# Changing a helical minibinder against an Erythrobacteraceae integron protein

How can a small helical protein grip a surface that mixes carboxylates, exposed backbone and nonpolar patches? This site on an integron protein from Erythrobacteraceae presents all three across its strands, loops and a short helical stretch. Charged and polar groups shed water on binding and need replacement partners, while nonpolar groups need a close fit.

Target sequence: MLAACSQPQEDNAPADTAPVAAPAETVAPAPAAYDGPIPKPIRIGGDGPDFDACSTFAEVAEYDAEGEDKPYVHDAPSTSTKSRDILAAGQGVQICTSENGMSGIVYPGEDQTAADCGTAGPAATEENYTGPCRSGWVEKRFLETIAG

Starting binder: QSIYERLLRYMLEFLESLLENGLISYDFYQFFEQKIQRVLNDPHNEKRMRRLLRKFAGFVRYYRRKHQ

The predicted pose of the binder on its target:
């Protein structure tokens, strides 16, 4: 009986902005602006084995902490995906990749330093980040590249 | 020791001075320090050496622009 809940649960966001007149995909909640995996892992090592897995250091620019426009760290390179964190002004992050106007970053959590992230050395091949530090996607406009 | 090794050690001293004076964060210092040490430990990798020197030059340009 309970297995008769035949309506699969949609993983995508509900459509408070259901566009569109084509009700065949009623409530088509997700626009097609980004249709890749969610969450999207951060790729590291894209510069090859001669270089560090993440080669760029940036710091979060000043922003209005009381406003709505904040450096959210998203699950995928789209601001429509869930955020997992909000960065503080002045916070340092390593940029490992970029997509869709967003930077894929790795950064230390509490009681960690940048060195703990394991991205300061080369990766033998390009791979998904699985180390102990925080990661995700943030709009590039919030970051100031300090060492590129 | 080579000219490049001297330059890299000077870069470390410069970064340490900036850190001690509160002008860069510890995380930024570590980011650069680890890269410098790795190049010092394998000085024959000219690609990594040149990329590191370019990164440092870029940092210097950023720092000067930020403080104009």
């Amino acid at each position: 009986m309970l297995a008769a809940c035949s309506q699969p649960q949609e993983d995508n966001a509900p459509a408070d902005t259901a566009p569109v007149a084509a009700p065949a995909e009623t409530v088509a909640p997700a626009p097609a602006a980004y249709d890749g995996p969610i969450p999207k892992p951060i790729r590291i090592g894209g510069d090859g084995p001669d270089f560090d897995a993440c080669s760029t250091f940036a710091e979060v620019a000043e922003y209005d902490a009381e406003g709505e426009d904040k450096p959210y760290v998203h699950d995928a390179p789209s601001t429509s995906t869930k955020s997992r964190d909000i960065l503080a002004a002045g916070q340092g992050v390593q940029i490992c990749t970029s997509e869709n106007g967003m930077s894929g970053i790795v950064y230390p959590g509490e009681d960690q330093t940048a060195a703990d992230c394991g991205t300061a050395g080369p990766a033998a091949t390009e791979e998904n980040y699985t180390g102990p530090c925080r990661s995700g996607w943030v709009e590039k406009r919030f970051l100031e590249t300090i060492a590129g | 020791q080579s000219i490049y090794e001297r330059l890299l050690r000077y870069m470390l001293e410069f970064l340490e001075s900036l850190l001690e004076n509160g002008l860069i964060s510890y995380d930024f210092y570590q980011f650069f320090e680890q890269k410098i040490q790795r190049v010092l430990n394998d000085p024959h990798n000219e690609k990594r050496m040149r990329r590191l020197l370019r990164k440092f030059a870029g940092f210097v340009r950023y720092y000067r622009r930020k403080h104009q």

The binder meets the site with its second and third helices. All structures and binding outcomes here are computed by structure prediction rather than measured. Each mutant is made from, and compared with, the best design so far. Residues belong to the binder unless assigned to the target.

## D27F and K66N

D27, in helix 2, lies against target F57 and A114 and hydrogen-bonds to the latter's backbone. K66, in helix 3, forms a salt bridge with target E144. Predicted affinity decreases, and the changes are dropped. The mutant has no reliable pose, so its contacts and the cause remain uncertain.

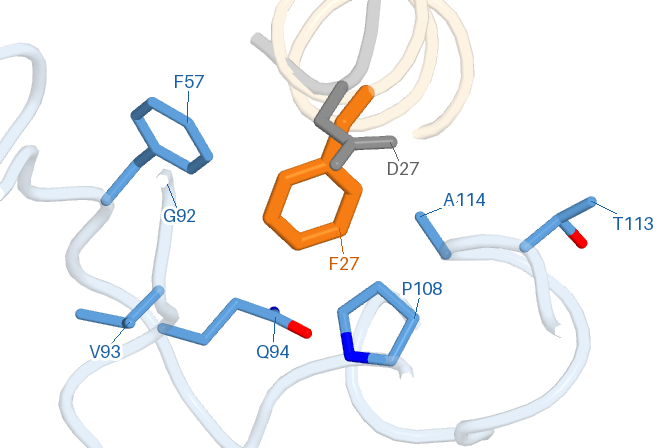
D27F near target F57 and A114, with the old side chain gray, the new one orange and target residues blue. Throughout, dashed lines are the polar contacts of just the one model drawn; only those that persist from model to model count as bonds in the text.

## R38H and R51Y

R38, in helix 2, pairs with target D52, bonds to the target's A120 backbone and touches its P122. R51, in helix 3, pairs with target D47 and rests on target F51. The combination is predicted to be neutral and is not kept. H38 touches target G121, while Y51 stays on target F51. New backbone bonds from Q30 and K35 may offset the lost salt bridges.

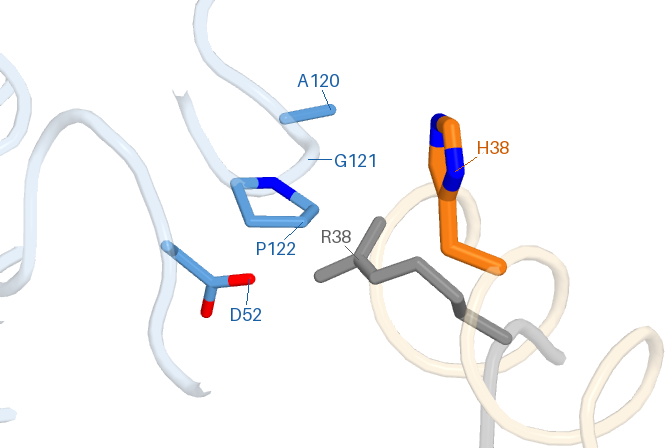
R38H near target D52, G121 and P122.

## R48E

R48, in helix 3, hydrogen-bonds to the backbone of target D50. With glutamate here, predicted affinity increases greatly, giving a new best design. The binder shifts: S25 bonds to target E59, and D27 trades target F57 and A114 for G92. Yet E48 sits near the like-charged target D52, so its own contacts do not explain the gain.

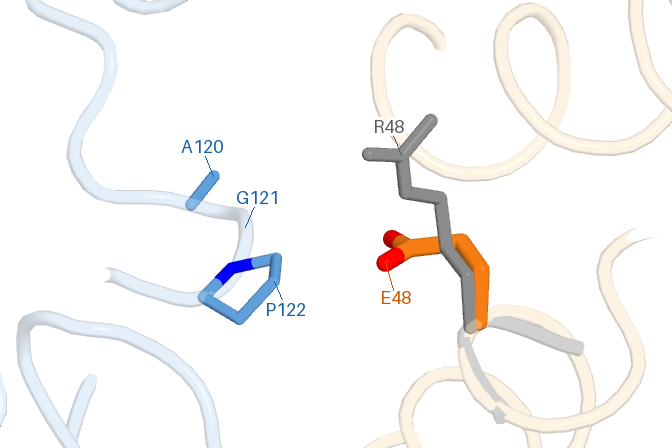
R48E near target A120 and P122, with the old binder superimposed on the new pose.

## F31Y and K35R

In helix 2, F31 lies against target F57, Q94 and A120, while K35 pairs with target D52 and bonds to the target's A120 backbone. The modelled interface improves, and both changes are carried forward. Both new residues keep these contacts, and Q34 gains hydrogen bonds to target T113 and A115. This mutant cannot apportion the credit.

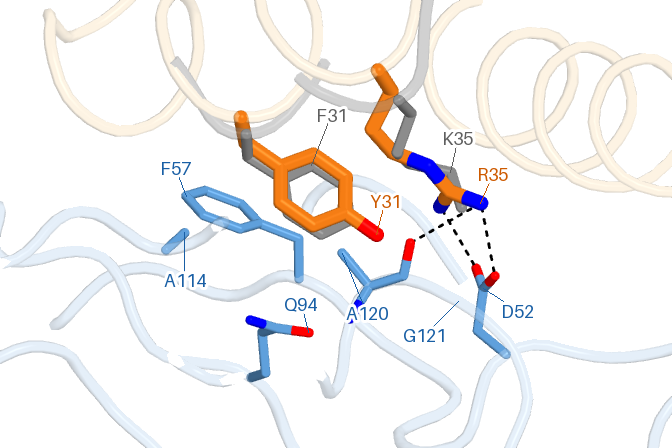
F31Y and K35R near target D52, F57, Q94 and A120.

## R38Y and E48F

R38 now bonds to the backbone of target A120, which E48 only grazes. The pair is predicted to be beneficial and joins the best design so far. The pose moves again, returning D27 to target F57 and A114. Y38 rests on target P122, and F48 spreads across target D50, F51, D52 and P122. The rings probably cover these loops better than the charged side chains do.

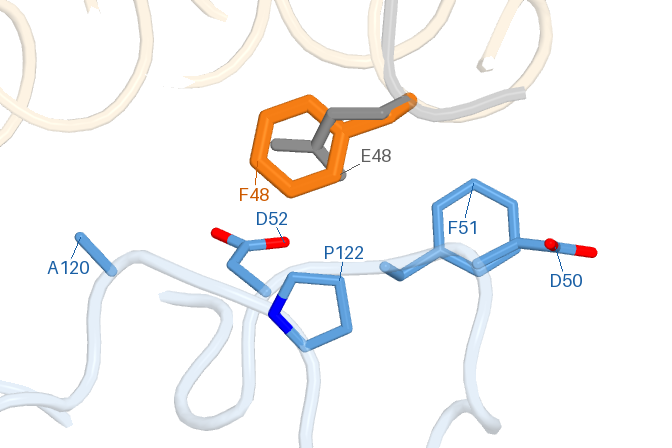
E48F near target D50, F51, D52 and P122, with the old binder superimposed on the new pose.

## Q30N and R51H

Q30, in helix 2, hydrogen-bonds to target T113, A114 and A115. R51 now pairs with both target D47 and D52. Predicted affinity is lower, so neither change is kept. N30 preserves its bonds, but H51 exchanges the salt bridges for a hydrogen bond to target D52, making lost charge a plausible cause.

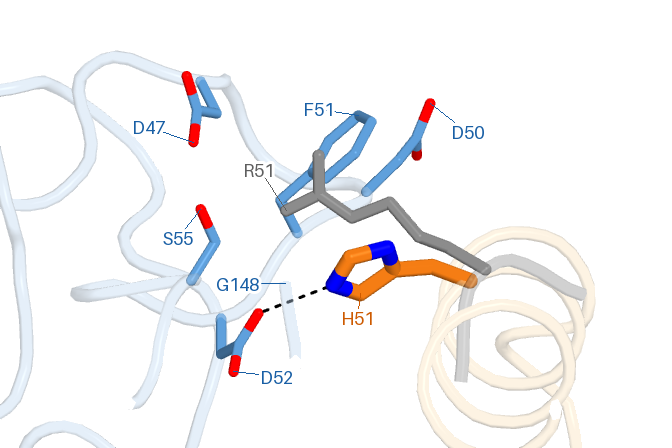
R51H near target D47, F51 and D52.

## Q30N and G58S

Q30 reaches the backbone of target A114 and A115, while G58, in helix 3, has no consistent partner. The modelled interface deteriorates, and the mutant is discarded. S58 gains nothing, and N30 loses the backbone bonds. Shorter reach may matter, although N30 keeps those bonds in the previous mutant.

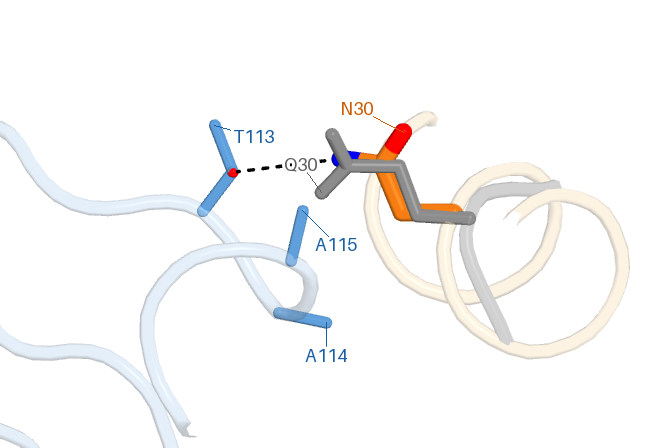
Q30N near target T113, A114 and A115.

## R51H and Y62V

R51 bridges target D47 and D52. Further along helix 3, Y62 bonds to target E144 and lies against target I146. Together the changes are predicted to be harmful and are dropped. H51 again forms no salt bridge, and the small V62 loses steady contact. Either loss could contribute.

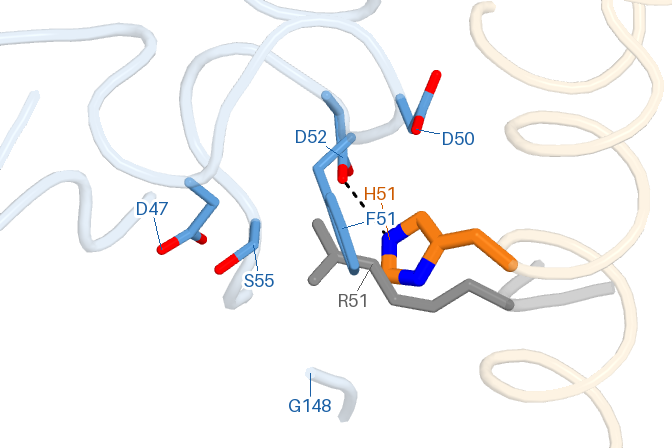
R51H beside target D47, F51 and D52.

## K66R

K66 now only brushes target E144. Arginine is predicted to be harmless but no better, so lysine stays. R66 finds no lasting partner, suggesting that this position contributes little in the current pose.

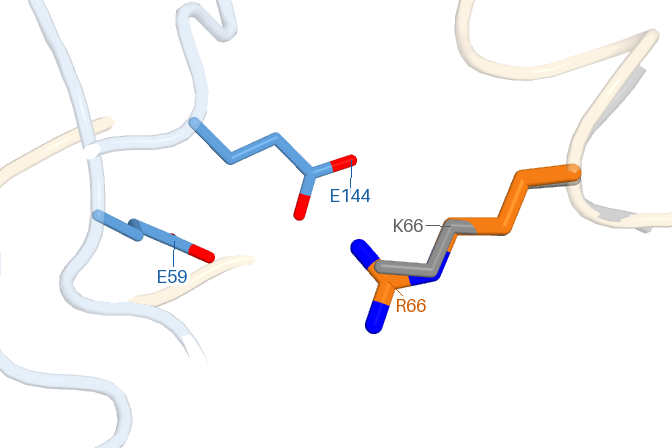
K66R near target E59 and E144.

## L52Q and G58S

Neither L52 nor G58, both in helix 3, touches the target consistently. Predicted affinity decreases, and both changes are discarded. Q52 bonds to target D52, and S58 grazes target I146, A147 and G148. However, R51 loses its salt bridge to target D52, so the new bond may simply displace a better interaction.

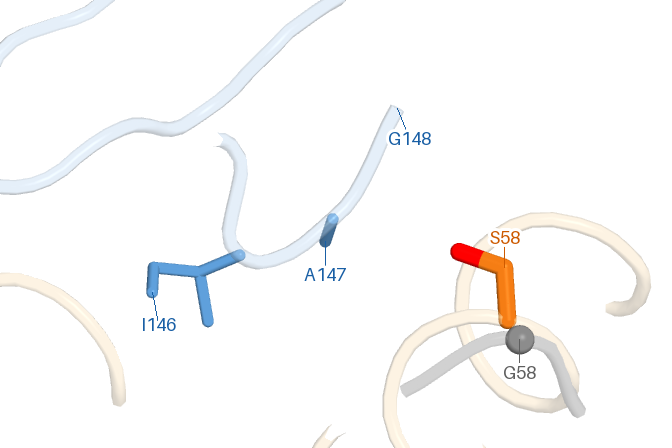
G58S near target I146, A147 and G148.

## R51H

R51, which pairs with target D47 and D52 and rests on target F51, now changes alone. Histidine is predicted to be deleterious, so arginine stays. H51 still touches target F51 and bonds to target D52, but the salt bridges disappear, as do Q30's backbone bonds. A shorter, mostly uncharged side chain probably suits this acidic loop less well. This change could account for both earlier declines involving it.

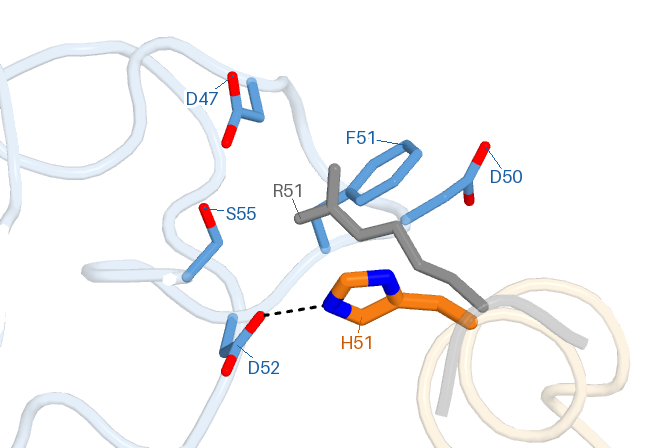
R51H alone, near target D47, F51 and D52.

## Y31F

Y31 bonds to the backbone of target S55 and lies across target S55, T56, F57, Q94 and A147. Removing its hydroxyl leaves predicted affinity about the same, and tyrosine is retained. F31 loses the bond but keeps most of the packing. The ring seems to do the work, hinting that K35R supplies the earlier paired gain.

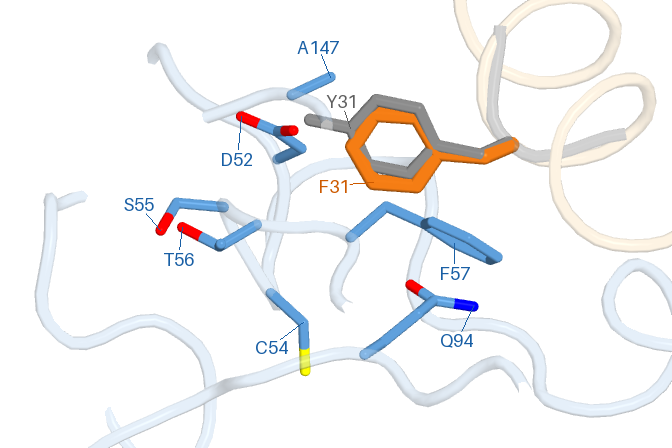
Y31F near target S55, T56, F57 and Q94.

## R35N

R35 pairs with target D52 and hydrogen-bonds to the target's Q94 and its C54 and T119 backbone. The modelled interface deteriorates with asparagine, which is dropped. N35 bonds only to the backbone of target A120, probably lacking the length, charge and multiple donors to sustain the network.

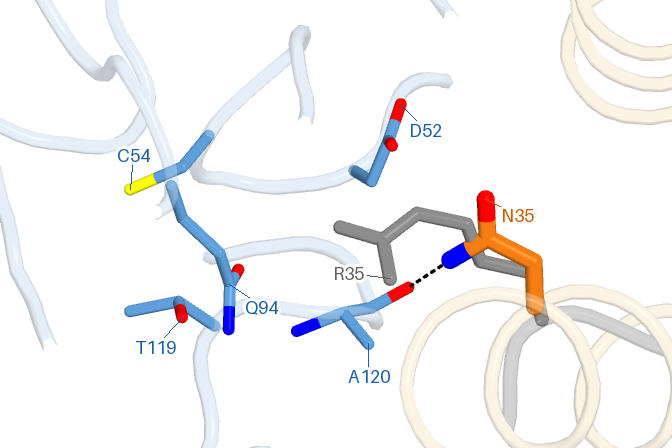
R35N near target D52, C54, Q94, T119 and A120.

## F48M

F48 covers target D50, F51, D52 and P122. Predicted affinity is lower with methionine, so phenylalanine stays. M48 touches only target D52, suggesting that a flexible nonpolar chain cannot replace the ring's broad face.

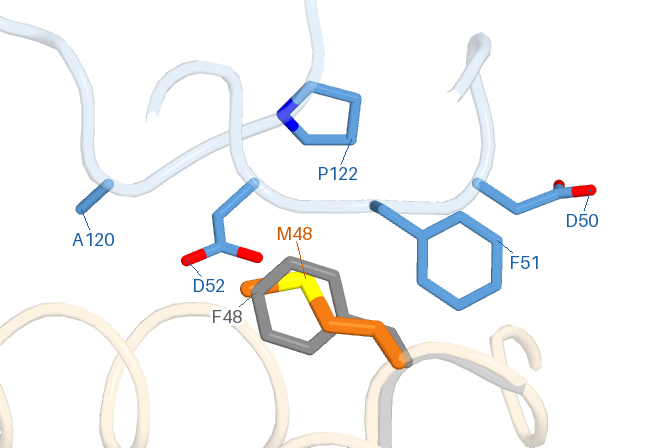
F48M near target D50, F51, D52 and P122.

## F28L and Y62K

F28, in helix 2, sits on target F57, I146 and A147, while Y62 meets target E144 and I146. The pair is predicted to be neutral and is not adopted. L28 still reaches target F57 and I146, and K62 bonds to the backbone of target T145. Leucine apparently preserves enough nonpolar packing.

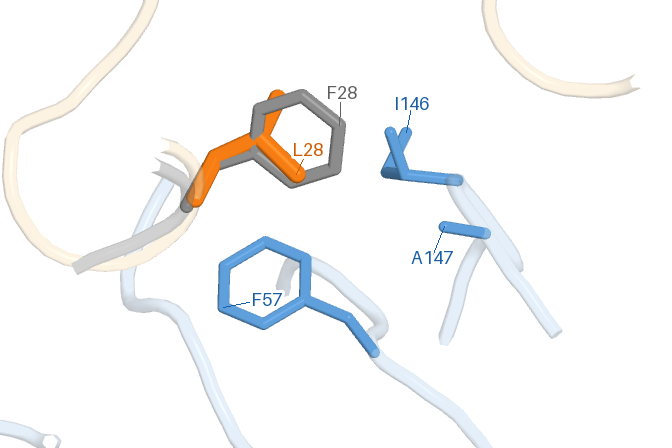
F28L near target F57, I146 and A147.

## F28M and R51N

F28 covers the patch around target F57, and R51 pairs with target D47 and D52. Predicted affinity decreases, and the mutant is set aside. M28 touches the same residues as L28, whereas N51 trades the salt bridges for a bond to the backbone of target D50. Position 51 is the likelier cause, although neither change is isolated.

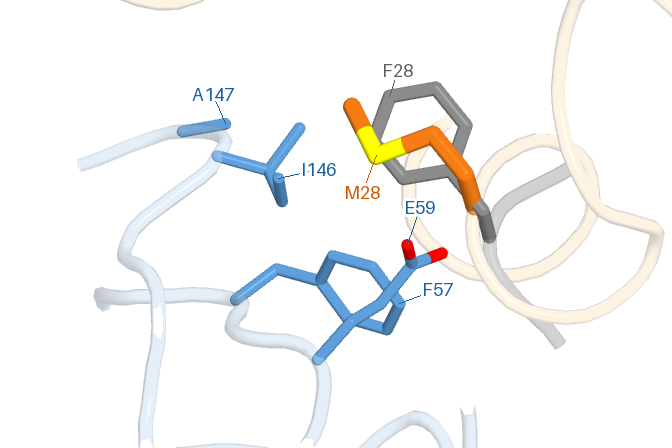
F28M near target F57, I146 and A147.

## F28P and K55N

F28 lies on target F57, I146 and A147. K55, in helix 3, pairs with target D52, bonds to the target's S55 backbone and touches its G148. The changes are predicted to be harmful and are not kept. P28 touches only target F57, and N55 only target G148. Lost packing, lost charge or proline's strain on the helix could each be responsible.

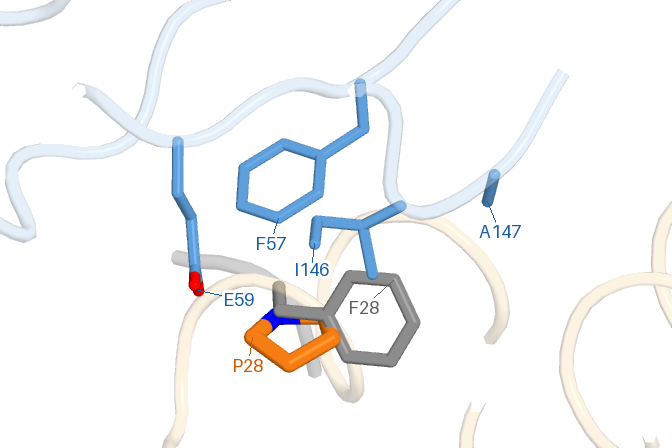
F28P near target F57, I146 and A147.

## F32Y

F32, in helix 2, rests against target A147. With one added hydroxyl, predicted affinity decreases sharply, so phenylalanine stays. Y32 hardly reaches that alanine, and D27 loses its hold on target A114. The hydroxyl may lack room or a polar partner, although the contacts do not fully explain so large an effect.

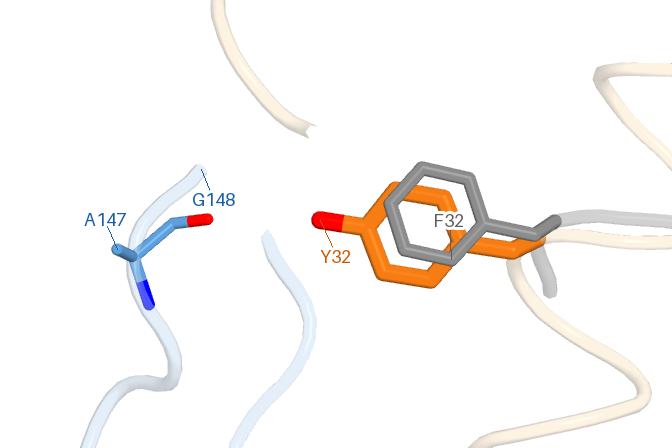
F32Y near target A147 and G148.

## The resulting design

The best design overall arises at the R38Y and E48F step and differs from the start by F31Y, K35R, R38Y and R48F. Its predicted affinity is far higher than the start's, and its interface is modelled with confidence.

Final binder: QSIYERLLRYMLEFLESLLENGLISYDFYQYFEQRIQYVLNDPHNEKFMRRLLRKFAGFVRYYRRKHQ

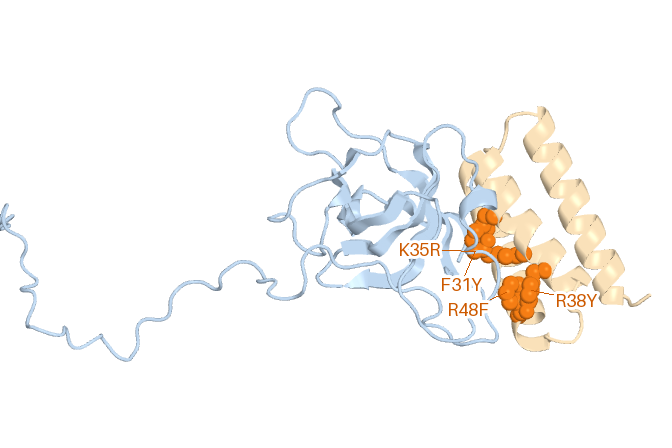
The final complex, with the target pale blue, the binder pale orange and side chains that differ from the start as orange spheres.

## What this target wants

The predictions favor long, positive side chains facing target D47 and D52, especially R35 and R51, with K55 alongside. Shorter neutral replacements tend to fare worse, although R51Y is tolerated together with R38H in the starting design. Positive charge is not favored everywhere: position 48 does best with phenylalanine, spanning the acidic loop and target P122 beside Y38.

Around target F57, I146 and A147, the models favor nonpolar packing: either phenylalanine or tyrosine at 31, phenylalanine at 32, and phenylalanine or possibly leucine at 28. D27 and Q30 supply hydrogen bonds around target A114, though neither is tested alone. Positions 62 and 66 appear more permissive.

The changes the predictions most clearly disfavor are tyrosine at 32, asparagine at 35, methionine at 48 and histidine at 51.